# Tracing changes to a nanobody against a Streptomyces carbohydrate-binding protein

The target was a carbohydrate-binding module family 20 domain-containing protein from Streptomyces.

Target sequence, possibly a single domain of the protein: MADADATDVTFSESATTDWGTNVCVVGSLPSLGSWNAADAIPLSSAAYPVWRKLVIVPRSTSFTYKYVERDASGNVTWESGTNRSYTTGGSSGYTTSDTWK

Starting nanobody, numbered sequentially rather than by an antibody scheme: QVQLQESGGGLVQAGGSLRLSCAASGRTFSNYSMGWFRQAPGKEREFVAAVNGSGSYTYYADSVKGRFTISRDNAKNTVFLQMNSLKPEDTAVYYCAGVEGHGGGPYEEFYDYWGKGTQVTVSS

Predicted starting complex, target first:
Amino acid sequence: MADADATDVTFSESATTDWGTNVCVVGSLPSLGSWNAADAIPLSSAAYPVWRKLVIVPRSTSFTYKYVERDASGNVTWESGTNRSYTTGGSSGYTTSDTWK
Amino acid sequence: QVQLQESGGGLVQAGGSLRLSCAASGRTFSNYSMGWFRQAPGKEREFVAAVNGSGSYTYYADSVKGRFTISRDNAKNTVFLQMNSLKPEDTAVYYCAGVEGHGGGPYEEFYDYWGKGTQVTVSS
Repeated sequence: MADADATDVTFSESATTDWGTNVCVVGSLPSLGSWNAADAIPLSSAAYPVWRKLVIVPRSTSFTYKYVERDASGNVTWESGTNRSYTTGGSSGYTTSDTWK
Repeated sequence: QVQLQESGGGLVQAGGSLRLSCAASGRTFSNYSMGWFRQAPGKEREFVAAVNGSGSYTYYADSVKGRFTISRDNAKNTVFLQMNSLKPEDTAVYYCAGVEGHGGGPYEEFYDYWGKGTQVTVSS
């Protein structure tokens, strides 16, 4: 959905996993679960090993995010390192190009 | 796009057996992980069983382990749920679900395609 103050970010994350372990994205924005791993946004593995999901976010907004893996037993593993940053502008869509670290 | 249609539900006595089928239409069924979920009246939908694209890995909810078996026939684009030793608490609408790729498992939010469901009623 695109309203006047929103745009799309397609999160694209390369990650290999055991079957049944899913990659999600979580971040500072409410649409990214406000850093609560339980509210992380599931990514599609249709183009495995690339995991993708389009998320509606505010235009002209800087935010932070990270990827997590959730295994079949419910364990959550956060990717390493510092939080990733992204900034949207006025365009109708954006895409990240990330790799599990 | 994939469309899923369940069949094989019905009324069965406790202790009995039933086999559900889920026919898939669309491209390359073997690229899809498949699962079965169920929803009893007044309850949230819960995971039952899942199988990966080749059929080599399966996963079951604890409540059905040893009684239910998920399987697939990729030549016929069909996934099955063999339900043995049925109990009244197994009464529910059973849904087939699918997702392309490597994910899925027990979490319904990772499944993109859903059937309309088939009713299973287990009488005491």

All structures and outcomes described here were computed predictions, not experimental measurements.

## Trial 1: Position 107

Changing the nanobody's tyrosine 107 to glutamine, in CDR3, ranked better, and this design became the current lead. The tyrosine had rested against target Arg70 and Ala72 and hydrogen-bonded to the backbone of Asp71 and Gly74. Glutamine kept the Arg70 and Asp71 contacts and bonded to the backbone of Ala72 in place of Gly74. Nearby, binder Phe110 gained contact with Arg70. A slimmer polar side chain may have let the loop settle more comfortably.

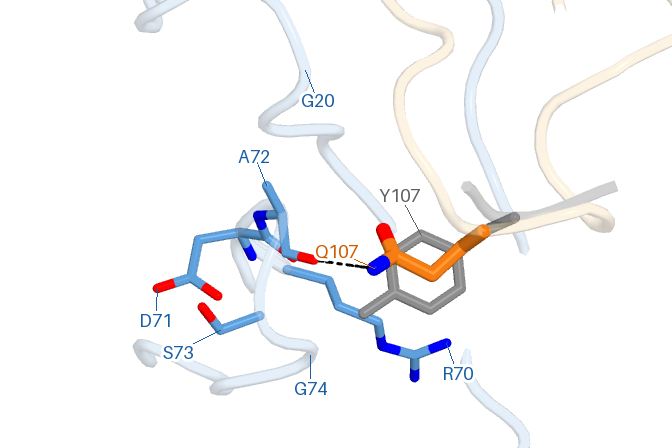
Tyrosine 107 to glutamine near target Arg70, Asp71, Ala72 and Gly74, with the old side chain gray, the new one orange and target residues blue. Each close-up shows one of several predicted models, with close polar atoms joined by dashes; the text goes by what most predictions agree on, which may be fewer bonds.

## Trial 2: Position 106

Proline 106 to valine, in CDR3, ranked worse than the current lead. Proline had touched target Ala72; valine also reached Ser73 and formed a backbone hydrogen bond with Ala72. However, binder Tyr59 lost its packing and hydrogen bond with target Trp19, which may have outweighed the local gains.

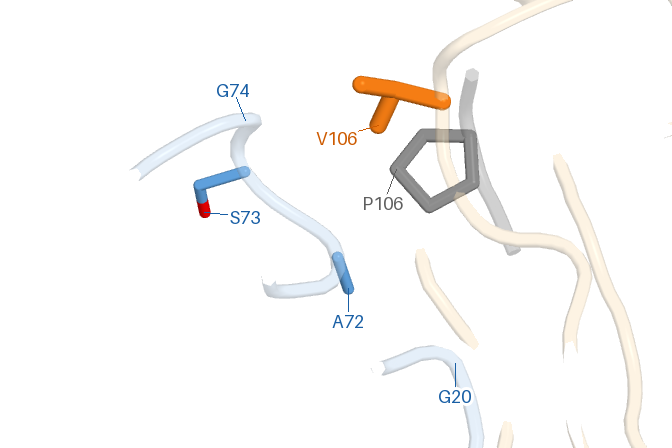
Proline 106 to valine, beside target Ala72 and Ser73.

## Trial 3: Position 106

Proline 106 to isoleucine also ranked worse. Isoleucine likewise extended the contact from target Ala72 to Ser73, while binder Tyr59 lost touch with both Trp19 and Ala72. Proline's ring restricts the backbone, so it may have held a loop shape that suited the neighboring contacts.

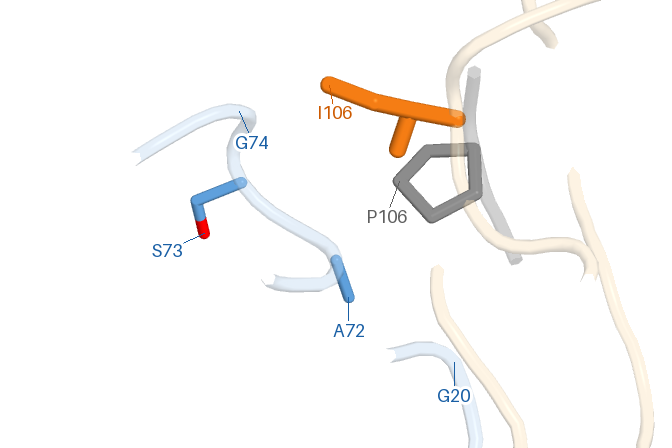
Proline 106 to isoleucine, beside target Ala72 and Ser73.

## Trial 4: Positions 100, 103 and 110

Glutamate 100 to glutamine, glycine 103 to aspartate and phenylalanine 110 to proline, all in CDR3, together ranked far worse. No reliable complex was predicted. In the current lead, Glu100 touched target Ala46, the Gly103 backbone bonded to Trp19 and Ser45, and Phe110 lay against Asn22, Cys24, Pro42 and Arg70. Crowding at 103 or losing the aromatic ring could have been responsible, but the effects were not separated.

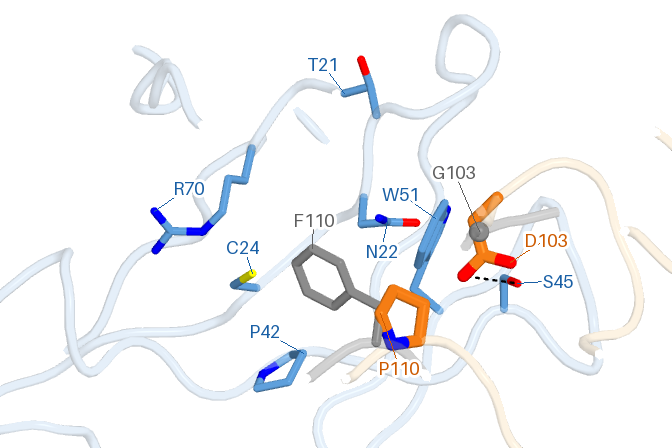
Glycine 103 to aspartate and phenylalanine 110 to proline, with target Asn22, Cys24, Pro42, Ser45 and Arg70.

## Trial 5: Positions 57, 58 and 109

Tyrosine 57 to serine and threonine 58 to valine in CDR2, with glutamate 109 to aspartate in CDR3, ranked better, and all were carried forward. Ser57 still packed against target Trp19, position 58 still only grazed it, and the shorter Asp109 preserved the salt bridge to target Arg70. These unchanged contacts did not explain the gain.

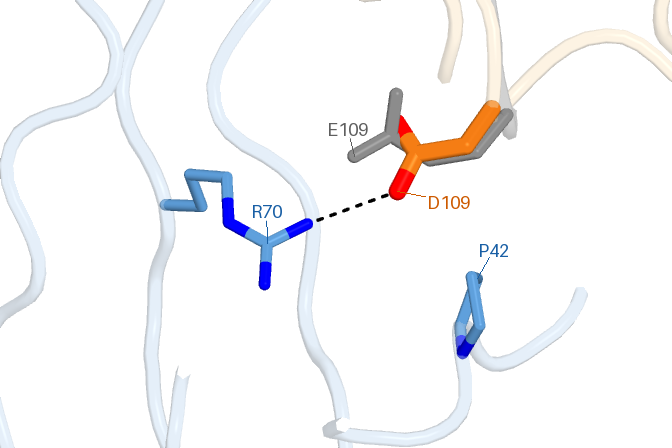
Glutamate 109 to aspartate, near target Pro42 and Arg70.

## Trial 6: Position 105

With glycine 105 changed to leucine in CDR3, the design ranked far worse. Glycine had only brushed target Trp19 and Gly20, yet the variant could not be placed on the target with confidence. A residue with little contact can still matter: glycine may have allowed a tight turn or close approach that leucine prevented.

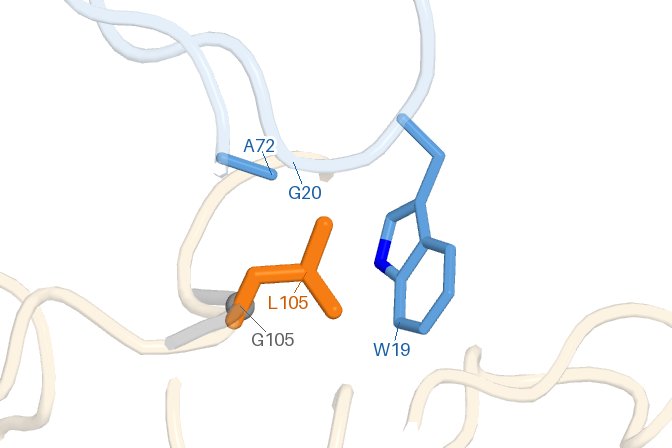
Glycine 105 to leucine, with target Trp19, Gly20 and Ala72.

## Trial 7: Positions 50, 59 and 110

Combining alanine 50 to valine and tyrosine 59 to alanine in CDR2 with phenylalanine 110 to tryptophan in CDR3 ranked far worse, leaving no trustworthy arrangement of the pair. Ala50 had touched target Trp19, and Tyr59 had covered Trp19, Gly20 and Ala72. The changes removed that cover, added bulk beside Trp19 and enlarged the ring facing target Cys24 and Pro42. Any of these could have spoiled the fit.

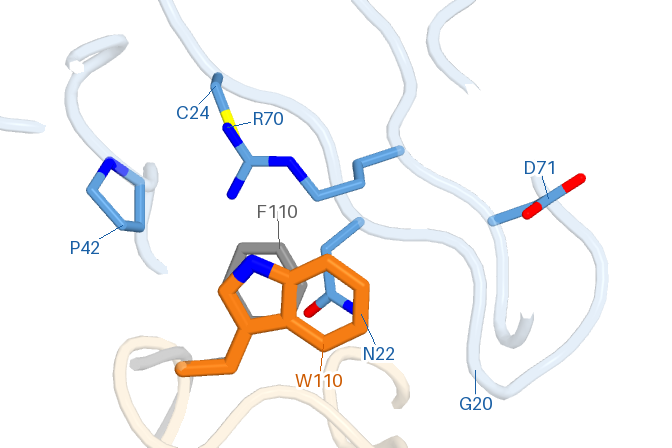
Phenylalanine 110 to tryptophan, overlaid on the earlier design's pose, with target Asn22, Cys24, Pro42 and Arg70.

## Trial 8: Positions 33, 59 and 101

Serine 33 to alanine in CDR1, tyrosine 59 to phenylalanine in CDR2 and glycine 101 to glutamine in CDR3 ranked better, giving a new current lead. Ala33 and Phe59 gave up their predecessors' hydrogen bonds to target Trp19 but retained the packing. Gln101 rested on target Ala46, which glycine had scarcely reached. Elsewhere, binder His102 gained contact with target Trp51, and binder Asp109 lost its salt bridge. Those lost polar contacts appeared dispensable, though no single change could take the credit.

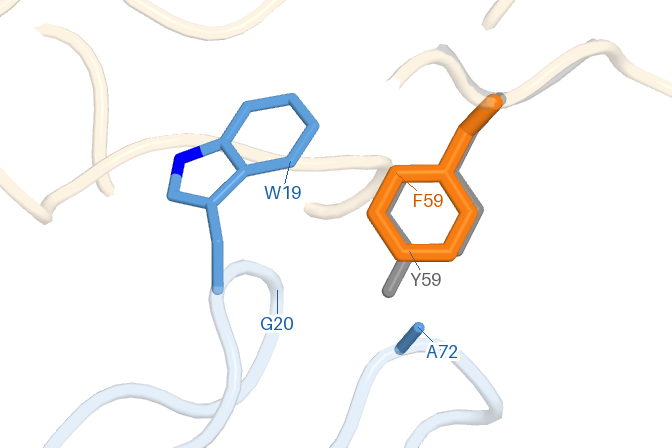
Tyrosine 59 to phenylalanine, beside target Trp19, Gly20 and Ala72.

## Trial 9: Position 104

Glycine 104 to arginine, in CDR3, ranked far worse and yielded no convincing complex. The glycine backbone had hydrogen-bonded to target Asn22. Such a close main-chain approach probably left little room for a long, charged side chain.

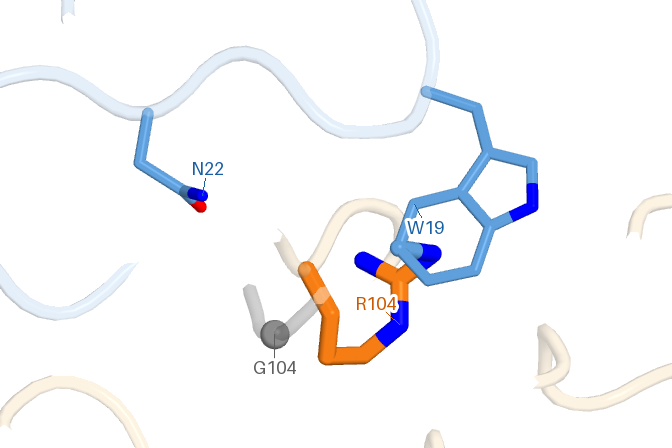
Glycine 104 to arginine, with target Trp19 and Asn22.

## Trial 10: Position 101

Shortening glutamine 101 to asparagine in CDR3 ranked about the same, so the current lead stayed. Asparagine kept the packing on target Ala46 and added a hydrogen bond to its backbone. Meanwhile, binder Gln107 lost its bond to target Ala72, and binder Phe110 parted from Arg70. The gain and losses may have canceled out.

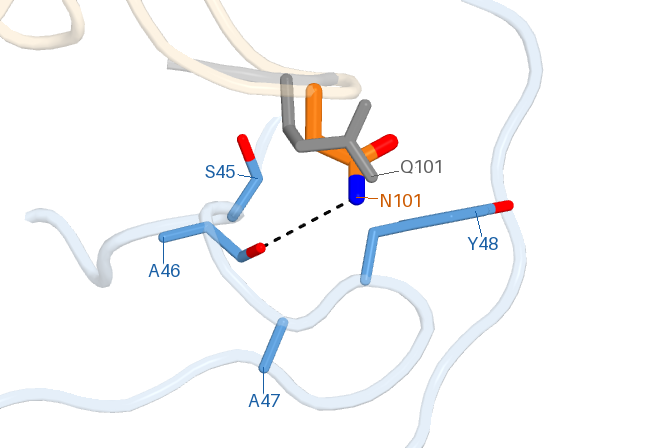
Glutamine 101 to asparagine, near target Ser45, Ala46 and Tyr48.

## Trial 11: Positions 57, 59 and 107

Serine 57 to tyrosine and phenylalanine 59 to tyrosine in CDR2, plus glutamine 107 to tyrosine in CDR3, ranked far worse, with no dependable placement on the target. The outgoing residues had collectively contacted target Trp19, Gly20, Arg70 and Ala72. All these tyrosines had made contacts in the starting design, so their effect probably depended on the other changes adopted since.

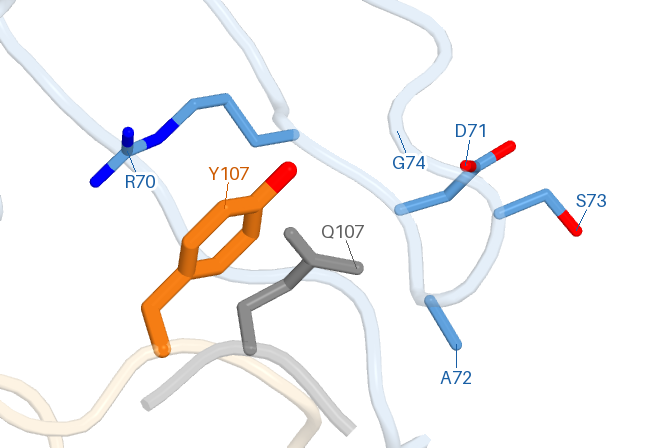
Glutamine 107 to tyrosine, alongside target Arg70 through Gly74.

## Trial 12: Position 105

Changing glycine 105 to tyrosine in CDR3 ranked far worse. Where glycine had skimmed target Trp19 and Gly20, the variant offered no credible interface to inspect. An aromatic side chain had now fared like an aliphatic one, suggesting a need for glycine's small size or backbone freedom.

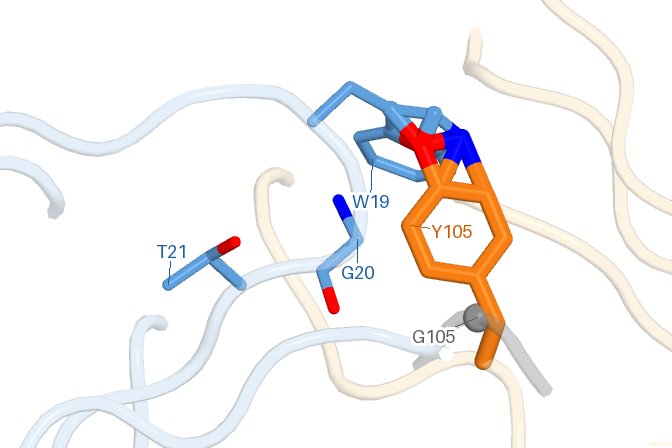
Glycine 105 to tyrosine, with target Trp19, Gly20 and Thr21.

## Trial 13: Position 104

The design carrying glycine 104 to aspartate in CDR3 ranked far worse. Its placement was too uncertain to show whether the backbone bond to target Asn22 survived. Because arginine and aspartate carry opposite charges and fared alike, the likelier problem was the loss of glycine itself.

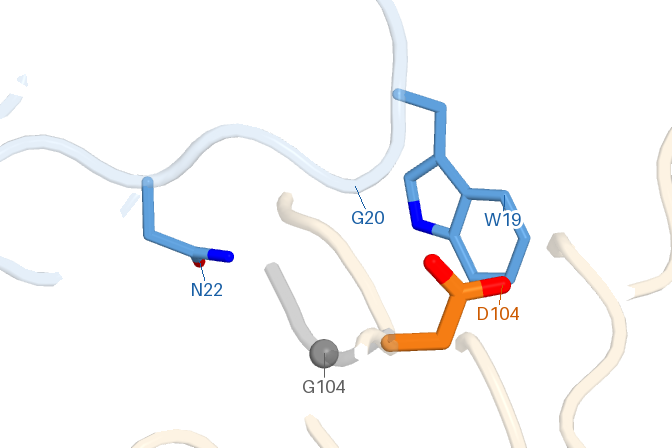
Glycine 104 to aspartate, overlaid on the earlier design's pose, with target Trp19, Gly20 and Asn22.

## Trial 14: Position 101

Returning glutamine 101 to glycine in CDR3 ranked better and produced the next current lead. Packing on target Ala46 dwindled to a light touch on Ser45 and Ala46, and binder Glu100 lost a backbone bond to target Ser45, so the contacts did not account for the improvement. The result did indicate that the gain in trial 8 had come from Ala33, Phe59 or both.

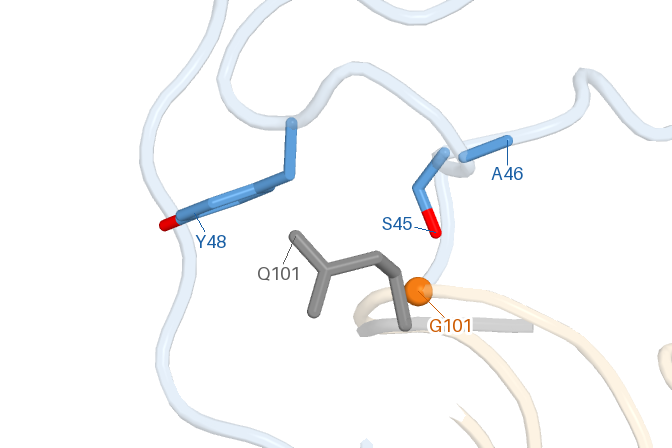
Glutamine 101 to glycine, near target Ser45, Ala46 and Tyr48.

## Trial 15: Positions 51, 59 and 101

Valine 51 to leucine and phenylalanine 59 to valine in CDR2, with glycine 101 to glutamine in CDR3, ranked far worse. Position 51 remained at the fringe of target Trp19. Val59 kept Trp19 but lost Gly20 and Ala72, while Gln101 spread over target Ser45, Ala46 and Tyr48. Valine was plausibly too short to replace the ring, although glutamine at 101 had already ranked below glycine and may have contributed.

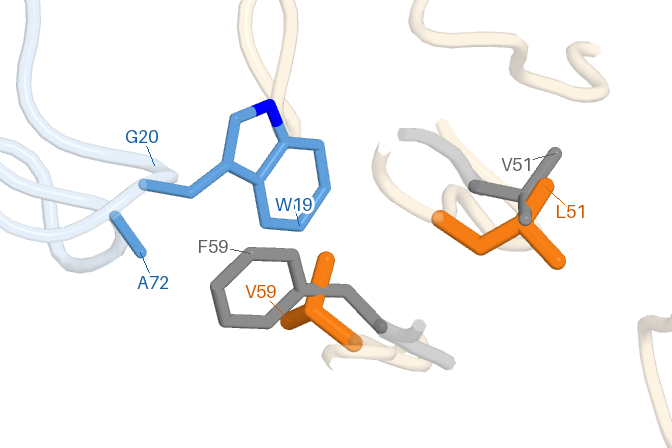
Phenylalanine 59 to valine and valine 51 to leucine, with target Trp19, Gly20 and Ala72.

## Trial 16: Positions 58, 106 and 110

Together, valine 58 to threonine in CDR2 and both proline 106 to isoleucine and phenylalanine 110 to tyrosine in CDR3 ranked far worse. Position 58 stayed peripheral, and Ile106 again added contact with target Ser73. Tyr110 hydrogen-bonded to the backbone of target Arg70 and Asp71 but lost Cys24, and binder Gln107 lost its bond to Ala72. Isoleucine had already ranked worse alone, so this trial could not establish tyrosine's share.

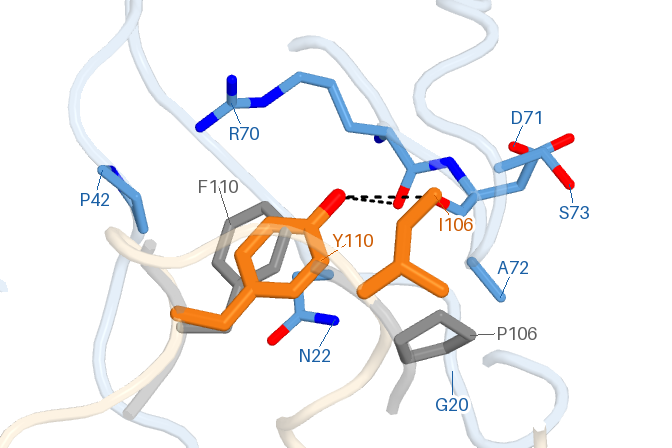
Phenylalanine 110 to tyrosine and proline 106 to isoleucine, with target Asn22, Pro42 and Arg70 through Ser73.

## Trial 17: Position 110

On its own, phenylalanine 110 to tyrosine in CDR3 ranked far worse. The ring stayed against target Asn22 and Pro42 but left Cys24 and Arg70. Binder His102 also lost packing on target Thr17, and binder Gln107 lost its bond to Ala72. Tyrosine adds only a hydroxyl, which may have been too bulky or polar for this partly hydrophobic patch.

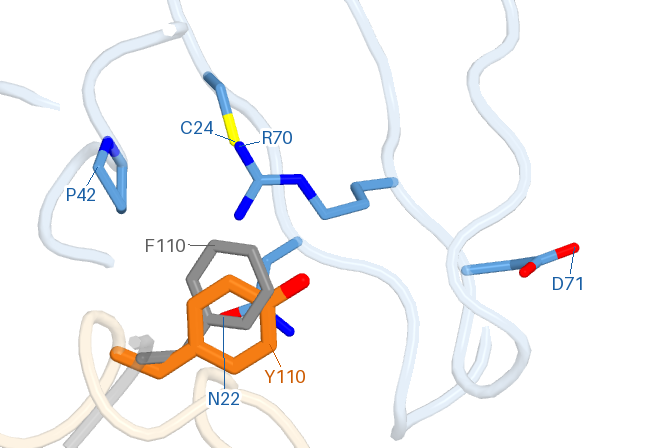
Phenylalanine 110 to tyrosine, among target Asn22, Cys24, Pro42 and Arg70.

## Trial 18: Position 59

Enlarging phenylalanine 59 to tryptophan in CDR2 ranked far worse. Tryptophan still met target Trp19 and Ala72 but no longer touched Gly20. Aromatic character alone seemed insufficient, and the larger ring system probably could not sit as closely against the target loop.

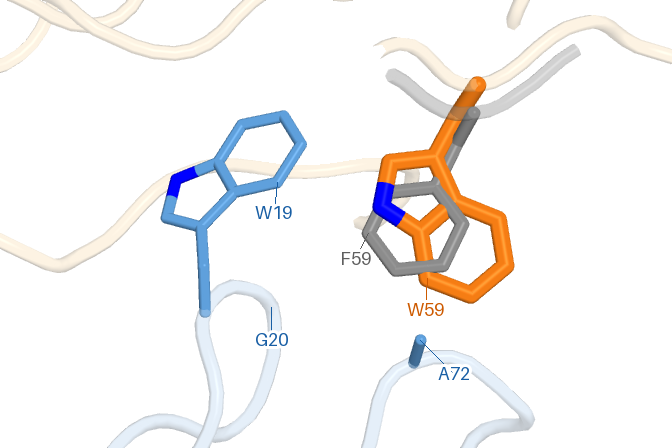
Phenylalanine 59 to tryptophan, beside target Trp19, Gly20 and Ala72.

## Trial 19: Positions 52, 59 and 107

Asparagine 52 to serine and phenylalanine 59 to tyrosine in CDR2, with glutamine 107 to tyrosine in CDR3, ranked far worse. Ser52 kept asparagine's contact with target Trp19, but Tyr59 lost Trp19 and Gly20, retaining only Ala72. Tyr107 packed against target Arg70 and Asp71 and bonded to the backbone of Asp71 and Gly74 instead of Ala72. The same tyrosine pair had appeared in trial 11, suggesting a poor match in this background, though neither trial isolated it.

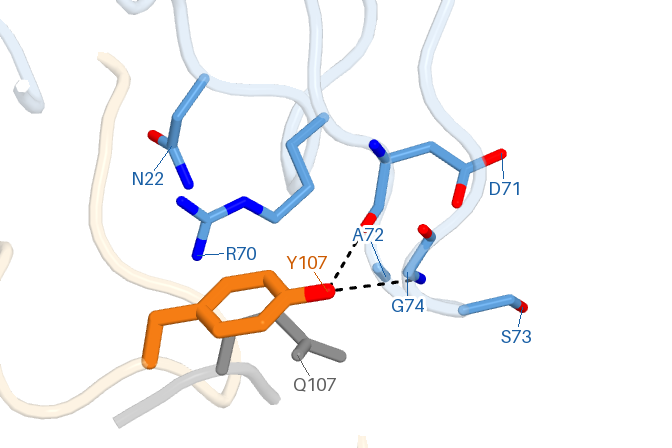
Glutamine 107 to tyrosine, with target Asn22 and Arg70 through Gly74.

## The best design and what the target favored

The best design came from trial 14: QVQLQESGGGLVQAGGSLRLSCAASGRTFSNYAMGWFRQAPGKEREFVAAVNGSGSSVFYADSVKGRFTISRDNAKNTVFLQMNSLKPEDTAVYYCAGVEGHGGGPQEDFYDYWGKGTQVTVSS

It carried serine 33 to alanine, tyrosine 57 to serine, threonine 58 to valine, tyrosine 59 to phenylalanine, tyrosine 107 to glutamine and glutamate 109 to aspartate. It ranked far better than the starting nanobody, and its interface was predicted with moderate confidence.

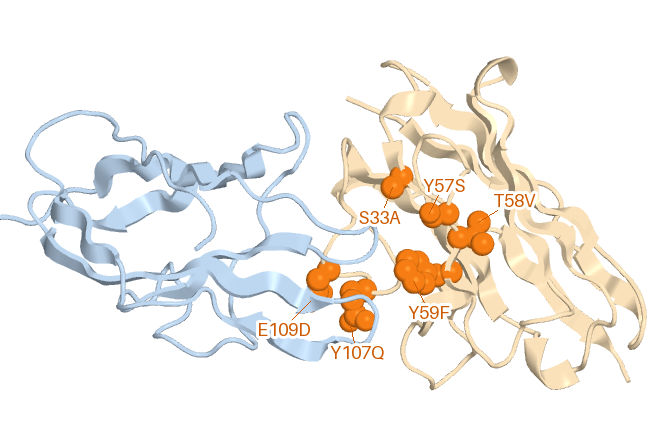
The whole final complex, with the target pale blue, the binder pale orange and side chains that differ from the start as orange spheres.

The predictions favored surrounding target Trp19 with compact binder side chains (Ala33, Ala50, Asn52 and Ser57), together with a phenylalanine at 59 that also spanned Gly20 and Ala72. In CDR3, His102 contacted target Thr17, Trp19, Tyr48 and Trp51, although alternatives were never tested. Around it, the predictions preferred glycine at 101, 104 and 105, and possibly at 103, with the loop's backbone bonding to target Trp19, Asn22 and Ser45. Further along the binder, they favored a rigid proline at 106, a glutamine at 107 that could bond to the target backbone, and an unsubstituted phenyl ring at 110 against target Asn22, Cys24, Pro42 and Arg70.

The predictions argued against bulky or charged replacements for binder Gly104 and Gly105, valine or isoleucine at 106, tryptophan at 59 and tyrosine at 110. Extra hydrogen bonds were not reliably rewarded, and the salt bridge to target Arg70 appeared optional. What they favored most consistently was a glycine-rich CDR3 lying close to the target, with well-fitted phenylalanines at 59 and 110.